Target, a thioesterase from the PVC group (possibly one domain of it): MARIKLDMDATRLTFHTDLSVRITDINYGRHLGNDAMLGLLQEARLRFLAQAGFSEEDIGGVGMVMGDAVVQFKAVAFYGDELSVGVGLQDVERRTFDLVYRVVRKGDNAVVALAKTGMVAYDYRQNRLARVPDVFLEKMGVKQA

Starting minibinder, 71 residues: MRRRFDFSDHEDLTLYIRFRGNRVTIIVEYRGRIYRLEVRGPDRIVTLDQVKEAVRTFLRRISNDEDIDLN

Here is the predicted structure of the unmutated complex.
Amino acid sequence: MARIKLDMDATRLTFHTDLSVRITDINYGRHLGNDAMLGLLQEARLRFLAQAGFSEEDIGGVGMVMGDAVVQFKAVAFYGDELSVGVGLQDVERRTFDLVYRVVRKGDNAVVALAKTGMVAYDYRQNRLARVPDVFLEKMGVKQA
Amino acid sequence: MRRRFDFSDHEDLTLYIRFRGNRVTIIVEYRGRIYRLEVRGPDRIVTLDQVKEAVRTFLRRISNDEDIDLN
């Protein structure tokens, strides 16, 4: 069986961003929808990339795509909750890297979710796999220039 | 008052998603039970929005079939 377990090194959570649970994130079950969590993780990921000048489409001359994701839901979040999302980069390979996420409700510091997304460097112009750029690793604090 | 107390129903929920071309495998693990769905997109690539909708629909179906609230 492929990896279902979430293997997170919490010391890699070097970036934090605040997100509010908005009414558009609420399912009709009256809480943050578990599907909507994927969107919150995407927003946190975009902010993590942007603070170093990157995007999902450009991490230094190529982009990236998601190969897999795992989310462990630990607590329910409600409309109006303020969340702190920690994001980190780990397990770098030639063409892939993992992003890890910890979603915390700020009011009581409860862990709402833990997640990992397996990212694949991808050349959108040539529609093929690519090597993770060195400039990306350098700016994200993984590799010295 | 909220009946969100199916809160215990969410604490042990794990969602796993794997992308392979236009196919997405969604696995939900809840309290030792494992549910699997494979979705094919109409295009070469399945977008995140399509995955979110598939997850929403899948969780709703599991919830109805098992008389629980996973989403």

The binder's first strand and the preceding loop paired with the target's G67–F73 strand through backbone hydrogen bonds. Its first helix lay against target D35, L38 and Q42, and its tail reached target N27 and N34.

All structures and outcomes here were computed, not measured. Each trial was compared with the baseline, the best design up to that point.

## Trial 1: R4Y, F7L

With R4Y and F7L, the binder was predicted to hold the target about as firmly. Neither residue at loop position 4 made steady contact, and leucine at 7 rested on target V76 as phenylalanine had. The start remained the baseline.

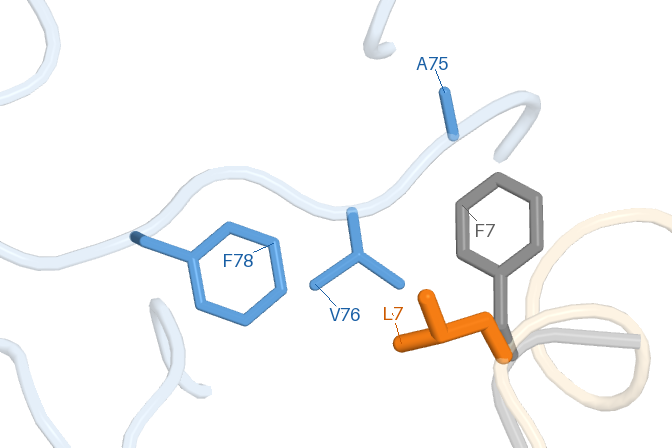
F7L, with the old side chain gray, the new one orange, and target A75, V76 and F78 blue. Here and below, any dashes link polar atoms that lie close in one sampled model; a bond that most other predictions lack is treated as absent in the text.

## Trial 2: R4Q, R18L

The modelled complex bearing R4Q and R18L was likely no different from the baseline. Position 4 stayed unengaged, and strand position 18 only grazed target G67 and D68 with either side chain. Neither mutation was kept.

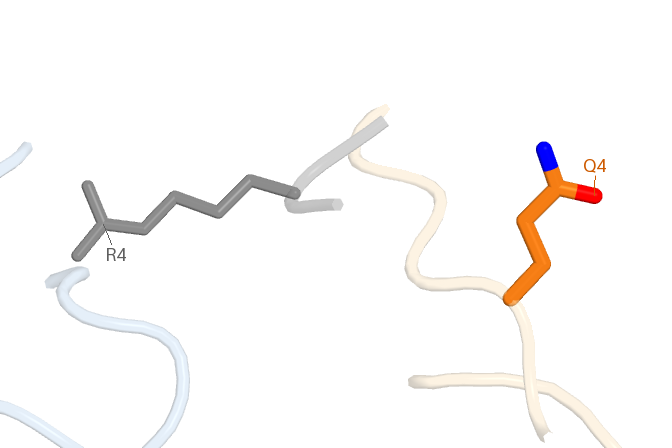
R4Q, with the old binder overlaid on the new pose and no target residue near enough to draw.

## Trial 3: L13A

The predicted affinity of the L13A variant came out behind. This loop residue kept its backbone hydrogen bond with target F73 but lost its packing against target N34 and F73, and the binder shifted. Alanine was probably too short to fill the space, so leucine stayed.

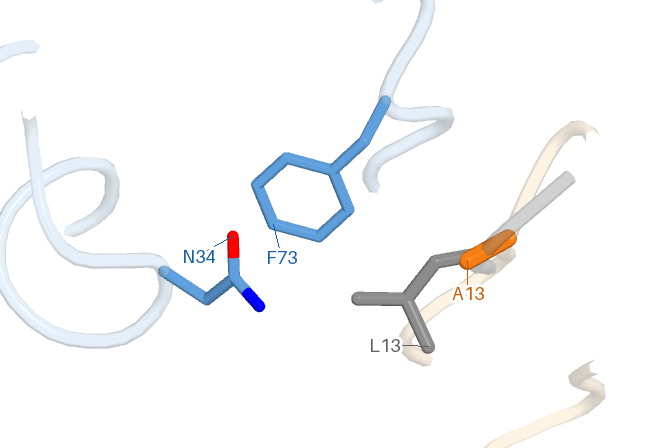
L13A beside target N34 and F73.

## Trial 4: R3Y

Introducing R3Y lowered the binder's predicted affinity. The previously unengaged loop position now brushed target G29, and contacts appeared elsewhere with target R3 and H31. These gains did not explain the decline, and the mutation was dropped.

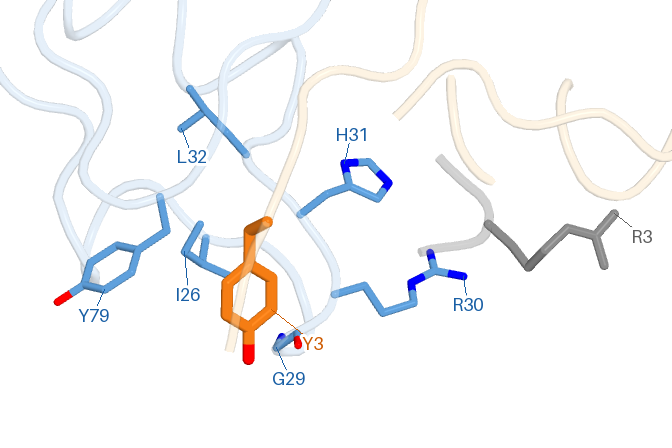
R3Y near target G29, R30 and H31, with the old binder overlaid on the new pose.

## Trial 5: H10Y, V51I

For H10Y with V51I, the computed call was worse. In the loop, tyrosine kept histidine's contact with target V76, added target F73 and hydrogen-bonded to target H31. Helix position 51 still only skimmed target L38. The binder shifted, however, and its K52 left target L38. The added bulk may have unseated it, and neither mutation was kept.

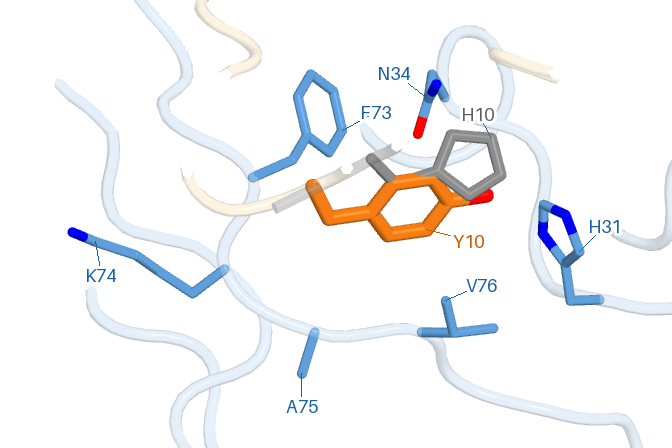
H10Y among target H31, F73 and V76.

## Trial 6: F7M

In the prediction, F7M seemed favorable to binding. Phenylalanine had leaned on target V76, whereas methionine lay against target K74. A flexible chain may have suited this loop, though the swap alone hardly explained the gain. F7M joined the baseline.

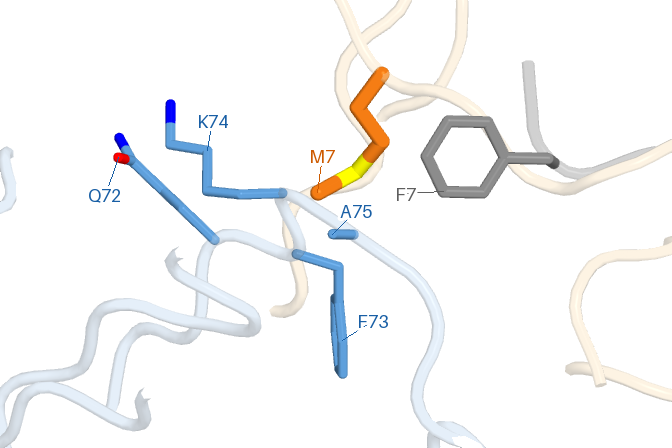
F7M near target Q72, F73 and K74, with the old binder overlaid on the new pose.

## Trial 7: I17Y, N71Q

With I17Y and N71Q, the modelled binder held the target less firmly. Tyrosine preserved the strand's backbone bond to target A69 and contact with target L38, and added packing on target A69. But the binder moved, and tail positions 70 and 71 lost their hydrogen bonds to target N34. Either ring bulk or the loosened tail could have been responsible. Both mutations were dropped.

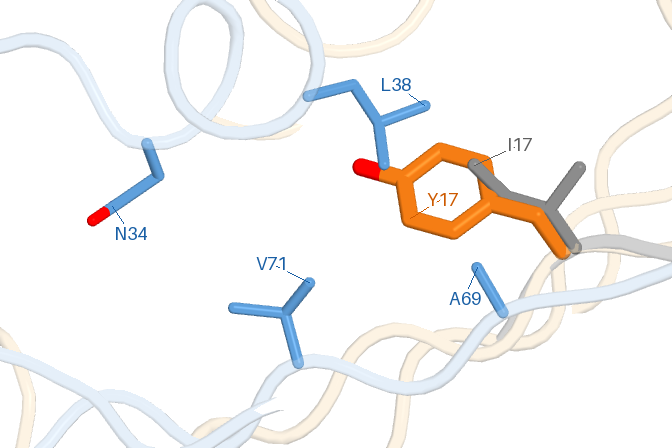
I17Y beside target L38, A69 and V71.

## Trial 8: F19I, K52Q

The computed complex bearing F19I and K52Q was likely tighter than the baseline. In the strand, isoleucine retained packing against target M66 and G67 and the backbone bond to the latter. In the helix, glutamine stayed on target L38 and added a hydrogen bond to the backbone of target D35, which also gained a salt bridge from binder R56. Both mutations were carried forward, their contributions unresolved.

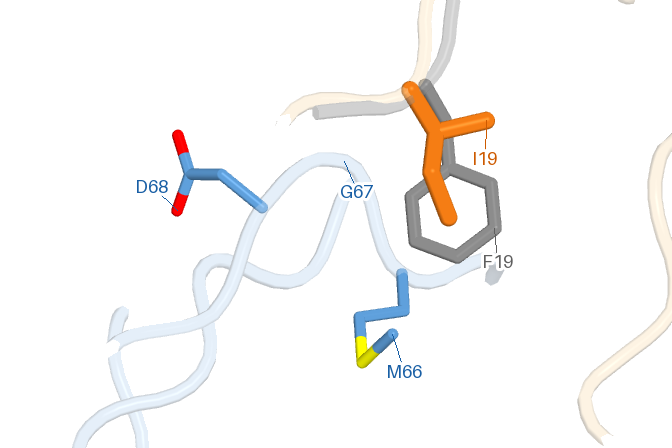
F19I beside target M66, G67 and D68.

## Trial 9: I19D, I45V

The predicted affinity with I19D and I45V came out far behind. Aspartate kept the backbone bond to target G67 but lost the packing there and on target M66, while the shorter valine let go of target Y122 and Y124. Lost nonpolar contact and a charge near target D68 were both plausible costs. The pair was discarded.

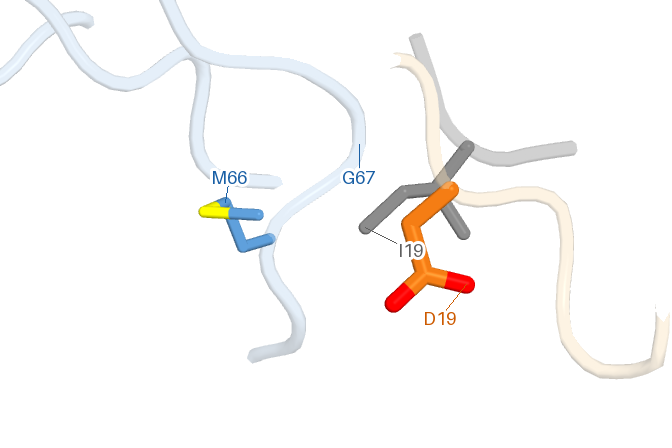
I19D beside target M66 and G67.

## Trial 10: L15A, I17K

Introducing L15A and I17K sharply lowered predicted affinity. These strand positions had paired with target V71 and A69, with binder I17 also resting on target L38. The variant could not be placed reliably, so its contacts were unknown. Shrinking one hydrophobic side chain and charging another probably undermined the interface core. Neither was kept.

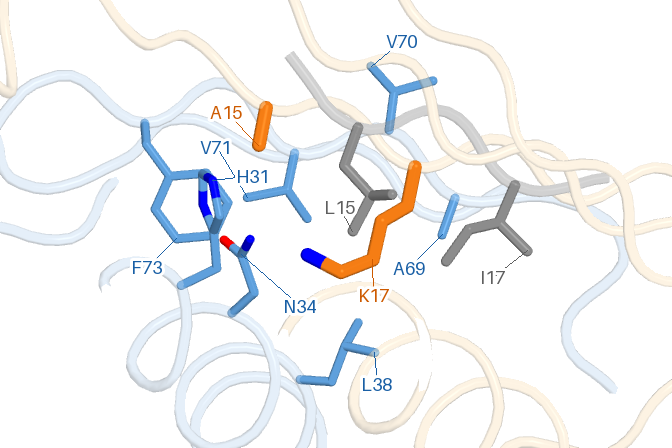
L15A and I17K with target L38, A69, V71 and F73.

## Trial 11: H10D

For H10D, the computed call was no real difference. The loop position lost its contact with target V76, while binder D12 gained a salt bridge to target K74, perhaps compensating. The baseline stood.

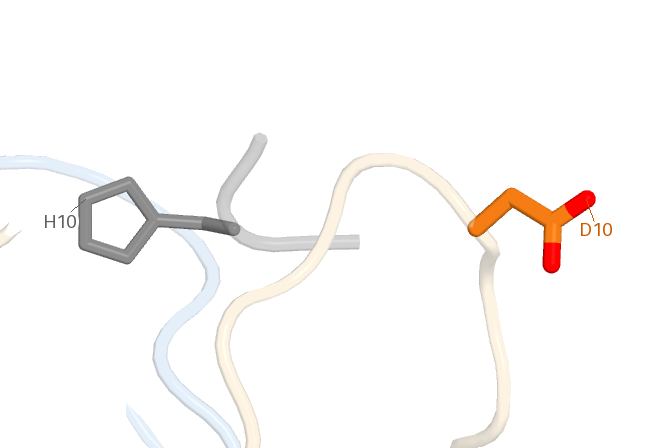
H10D, with the old binder overlaid on the new pose and no target residue within drawing range.

## Trial 12: E29D

E29D seemed inconsequential for predicted binding. On the second strand, the shorter aspartate lost glutamate's packing and salt bridge with target R3, suggesting that this particular pairing contributed little. Glutamate stayed.

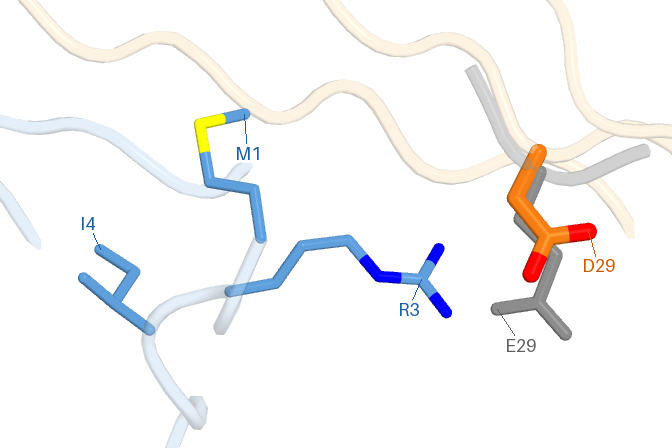
E29D near target M1, R3 and I4.

## Trial 13: F5T, N71L

With F5T and N71L, the binder was expected to hold on about as firmly. Threonine gave up loop contacts with target H31 and V76, and position 71 moved its backbone hydrogen bond from target N27 to H31. Both ends appeared adaptable, but neither mutation was adopted.

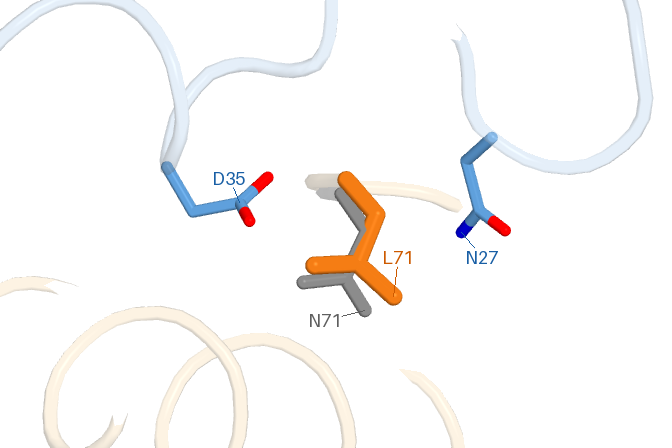
N71L near target N27 and D35.

## Trial 14: E11Q, V55R

The modelled complex bearing E11Q and V55R was likely far looser. In the loop, glutamine extended a contact with target K74 across F73–V76, and helix position 55 still touched target D35. Yet binder Y16, I17 and I19 lost packing on target V70, L38 and G67, respectively. A long arginine replacing compact valine may have disturbed the strand, though it was not tested alone. Both were dropped.

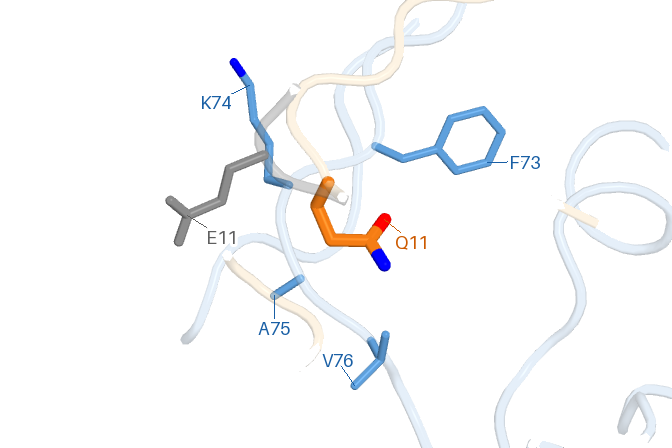
E11Q beside target F73, K74, A75 and V76.

## Trial 15: I27E, I45R

The predicted affinity with I27E and I45R came out ahead. Position 27, previously without steady contact on the second strand, formed a salt bridge with target R3. Arginine at loop position 45 kept target Y122 but lost target Y124. The new charge pair was a plausible cause, although neither mutation was isolated. Both entered the baseline.

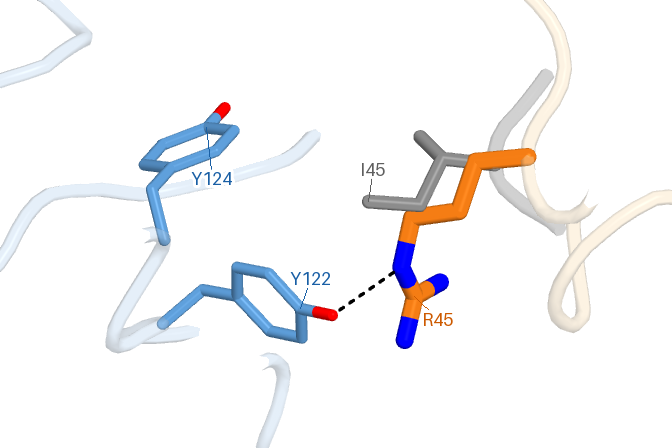
I45R beside target Y122 and Y124.

## Trial 16: D9A

Introducing D9A left predicted affinity about the same. Neither side chain engaged the target steadily, so this loop charge appeared dispensable. The baseline was unchanged.

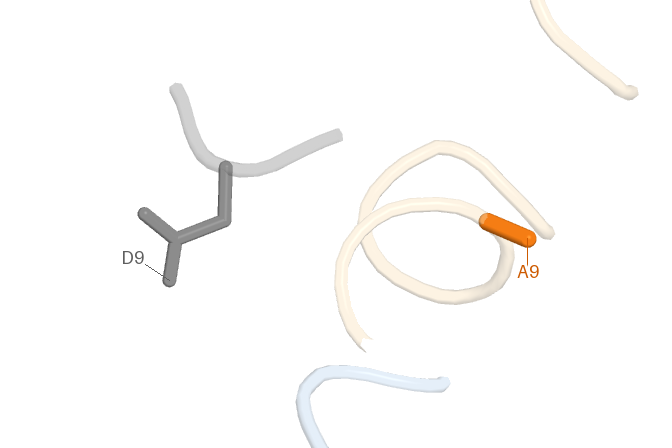
D9A, with the old binder overlaid on the new pose and no target residue close enough to show.

## Trial 17: R60Q

For R60Q, the computed call was essentially no difference. The helix arginine had only grazed target Y28, so little was apparently lost when glutamine made no steady contact. Arginine stayed.

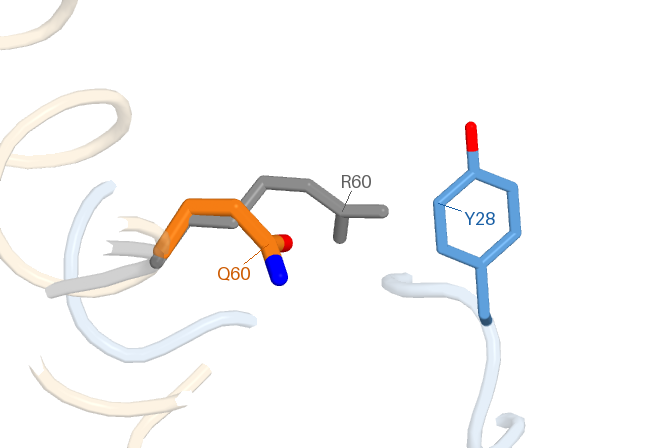
R60Q near target Y28.

## Trial 18: L59I

L59I seemed to matter little for modelled binding. The helix residue's packing against target N34 faded to a light touch, while binder Q52 regained a hydrogen bond to the target D35 backbone, possibly an even trade. Leucine was retained.

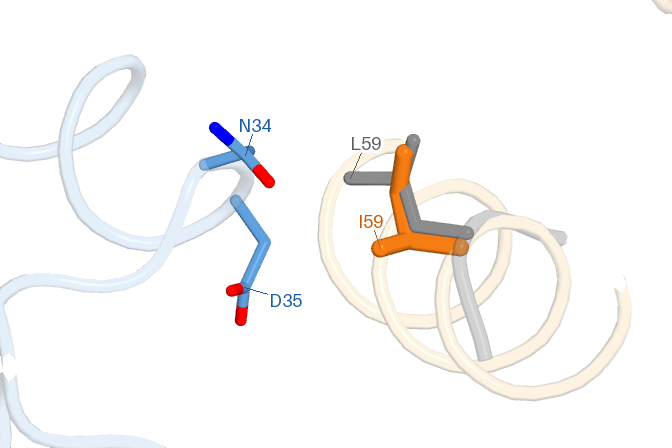
L59I beside target N34 and D35.

## Trial 19: L59F, N71R

With L59F and N71R, the binder was predicted to hold the target less firmly. Phenylalanine still met target N34, but binder L13 no longer did. Arginine lay against target N27 without the former backbone hydrogen bonds to target N27 and N34. Crowding or weaker tail anchoring could have explained this, and neither mutation was kept.

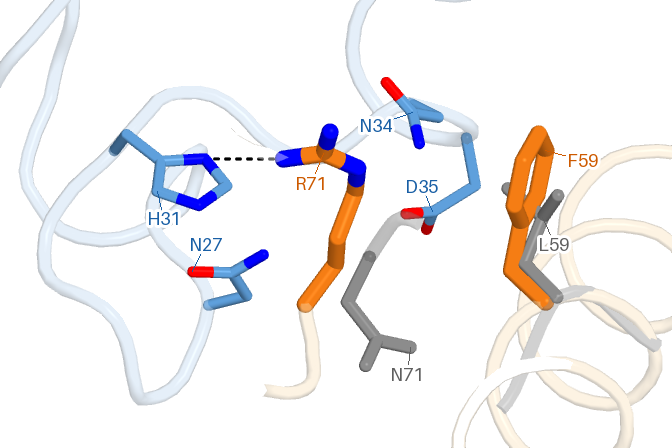
L59F and N71R among target N27, H31, N34 and D35.

## The final design and its interface

The best design came from trial 15 and carried F7M, F19I, I27E, I45R and K52Q. It was predicted to bind far better than the start, with a confidently modelled interface.

Final sequence: MRRRFDMSDHEDLTLYIRIRGNRVTIEVEYRGRIYRLEVRGPDRRVTLDQVQEAVRTFLRRISNDEDIDLN

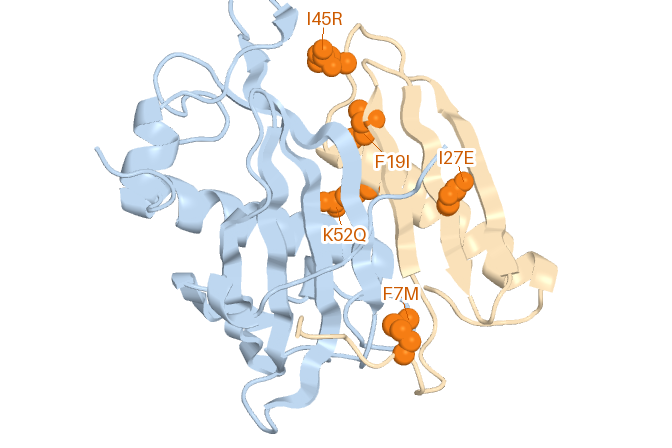
The final complex, with the target pale blue, the binder pale orange and side chains differing from the start as orange spheres.

The predictions favored backbone pairing of binder positions 13, 15, 17 and 19 with target F73, V71, A69 and G67, supported by leucine or isoleucine side chains. In the helix, aliphatic L48, V55 and L59, polar Q52 and basic R56 covered the target's N34–Q42 surface. At the edges, the favored design had methionine at 7, an acid at 27 facing target R3, a long side chain at 45 on target Y122, and a tail hydrogen-bonded to target N27 and N34.

The predictions argued against trimming binder L13. On the weaker evidence of paired mutations, they also disfavored alanine at 15, charge at 17 or 19, and much larger side chains at 10, 17, 55 or 59. Extra loop contacts brought no predicted benefit when the central strand or helix lost its packing.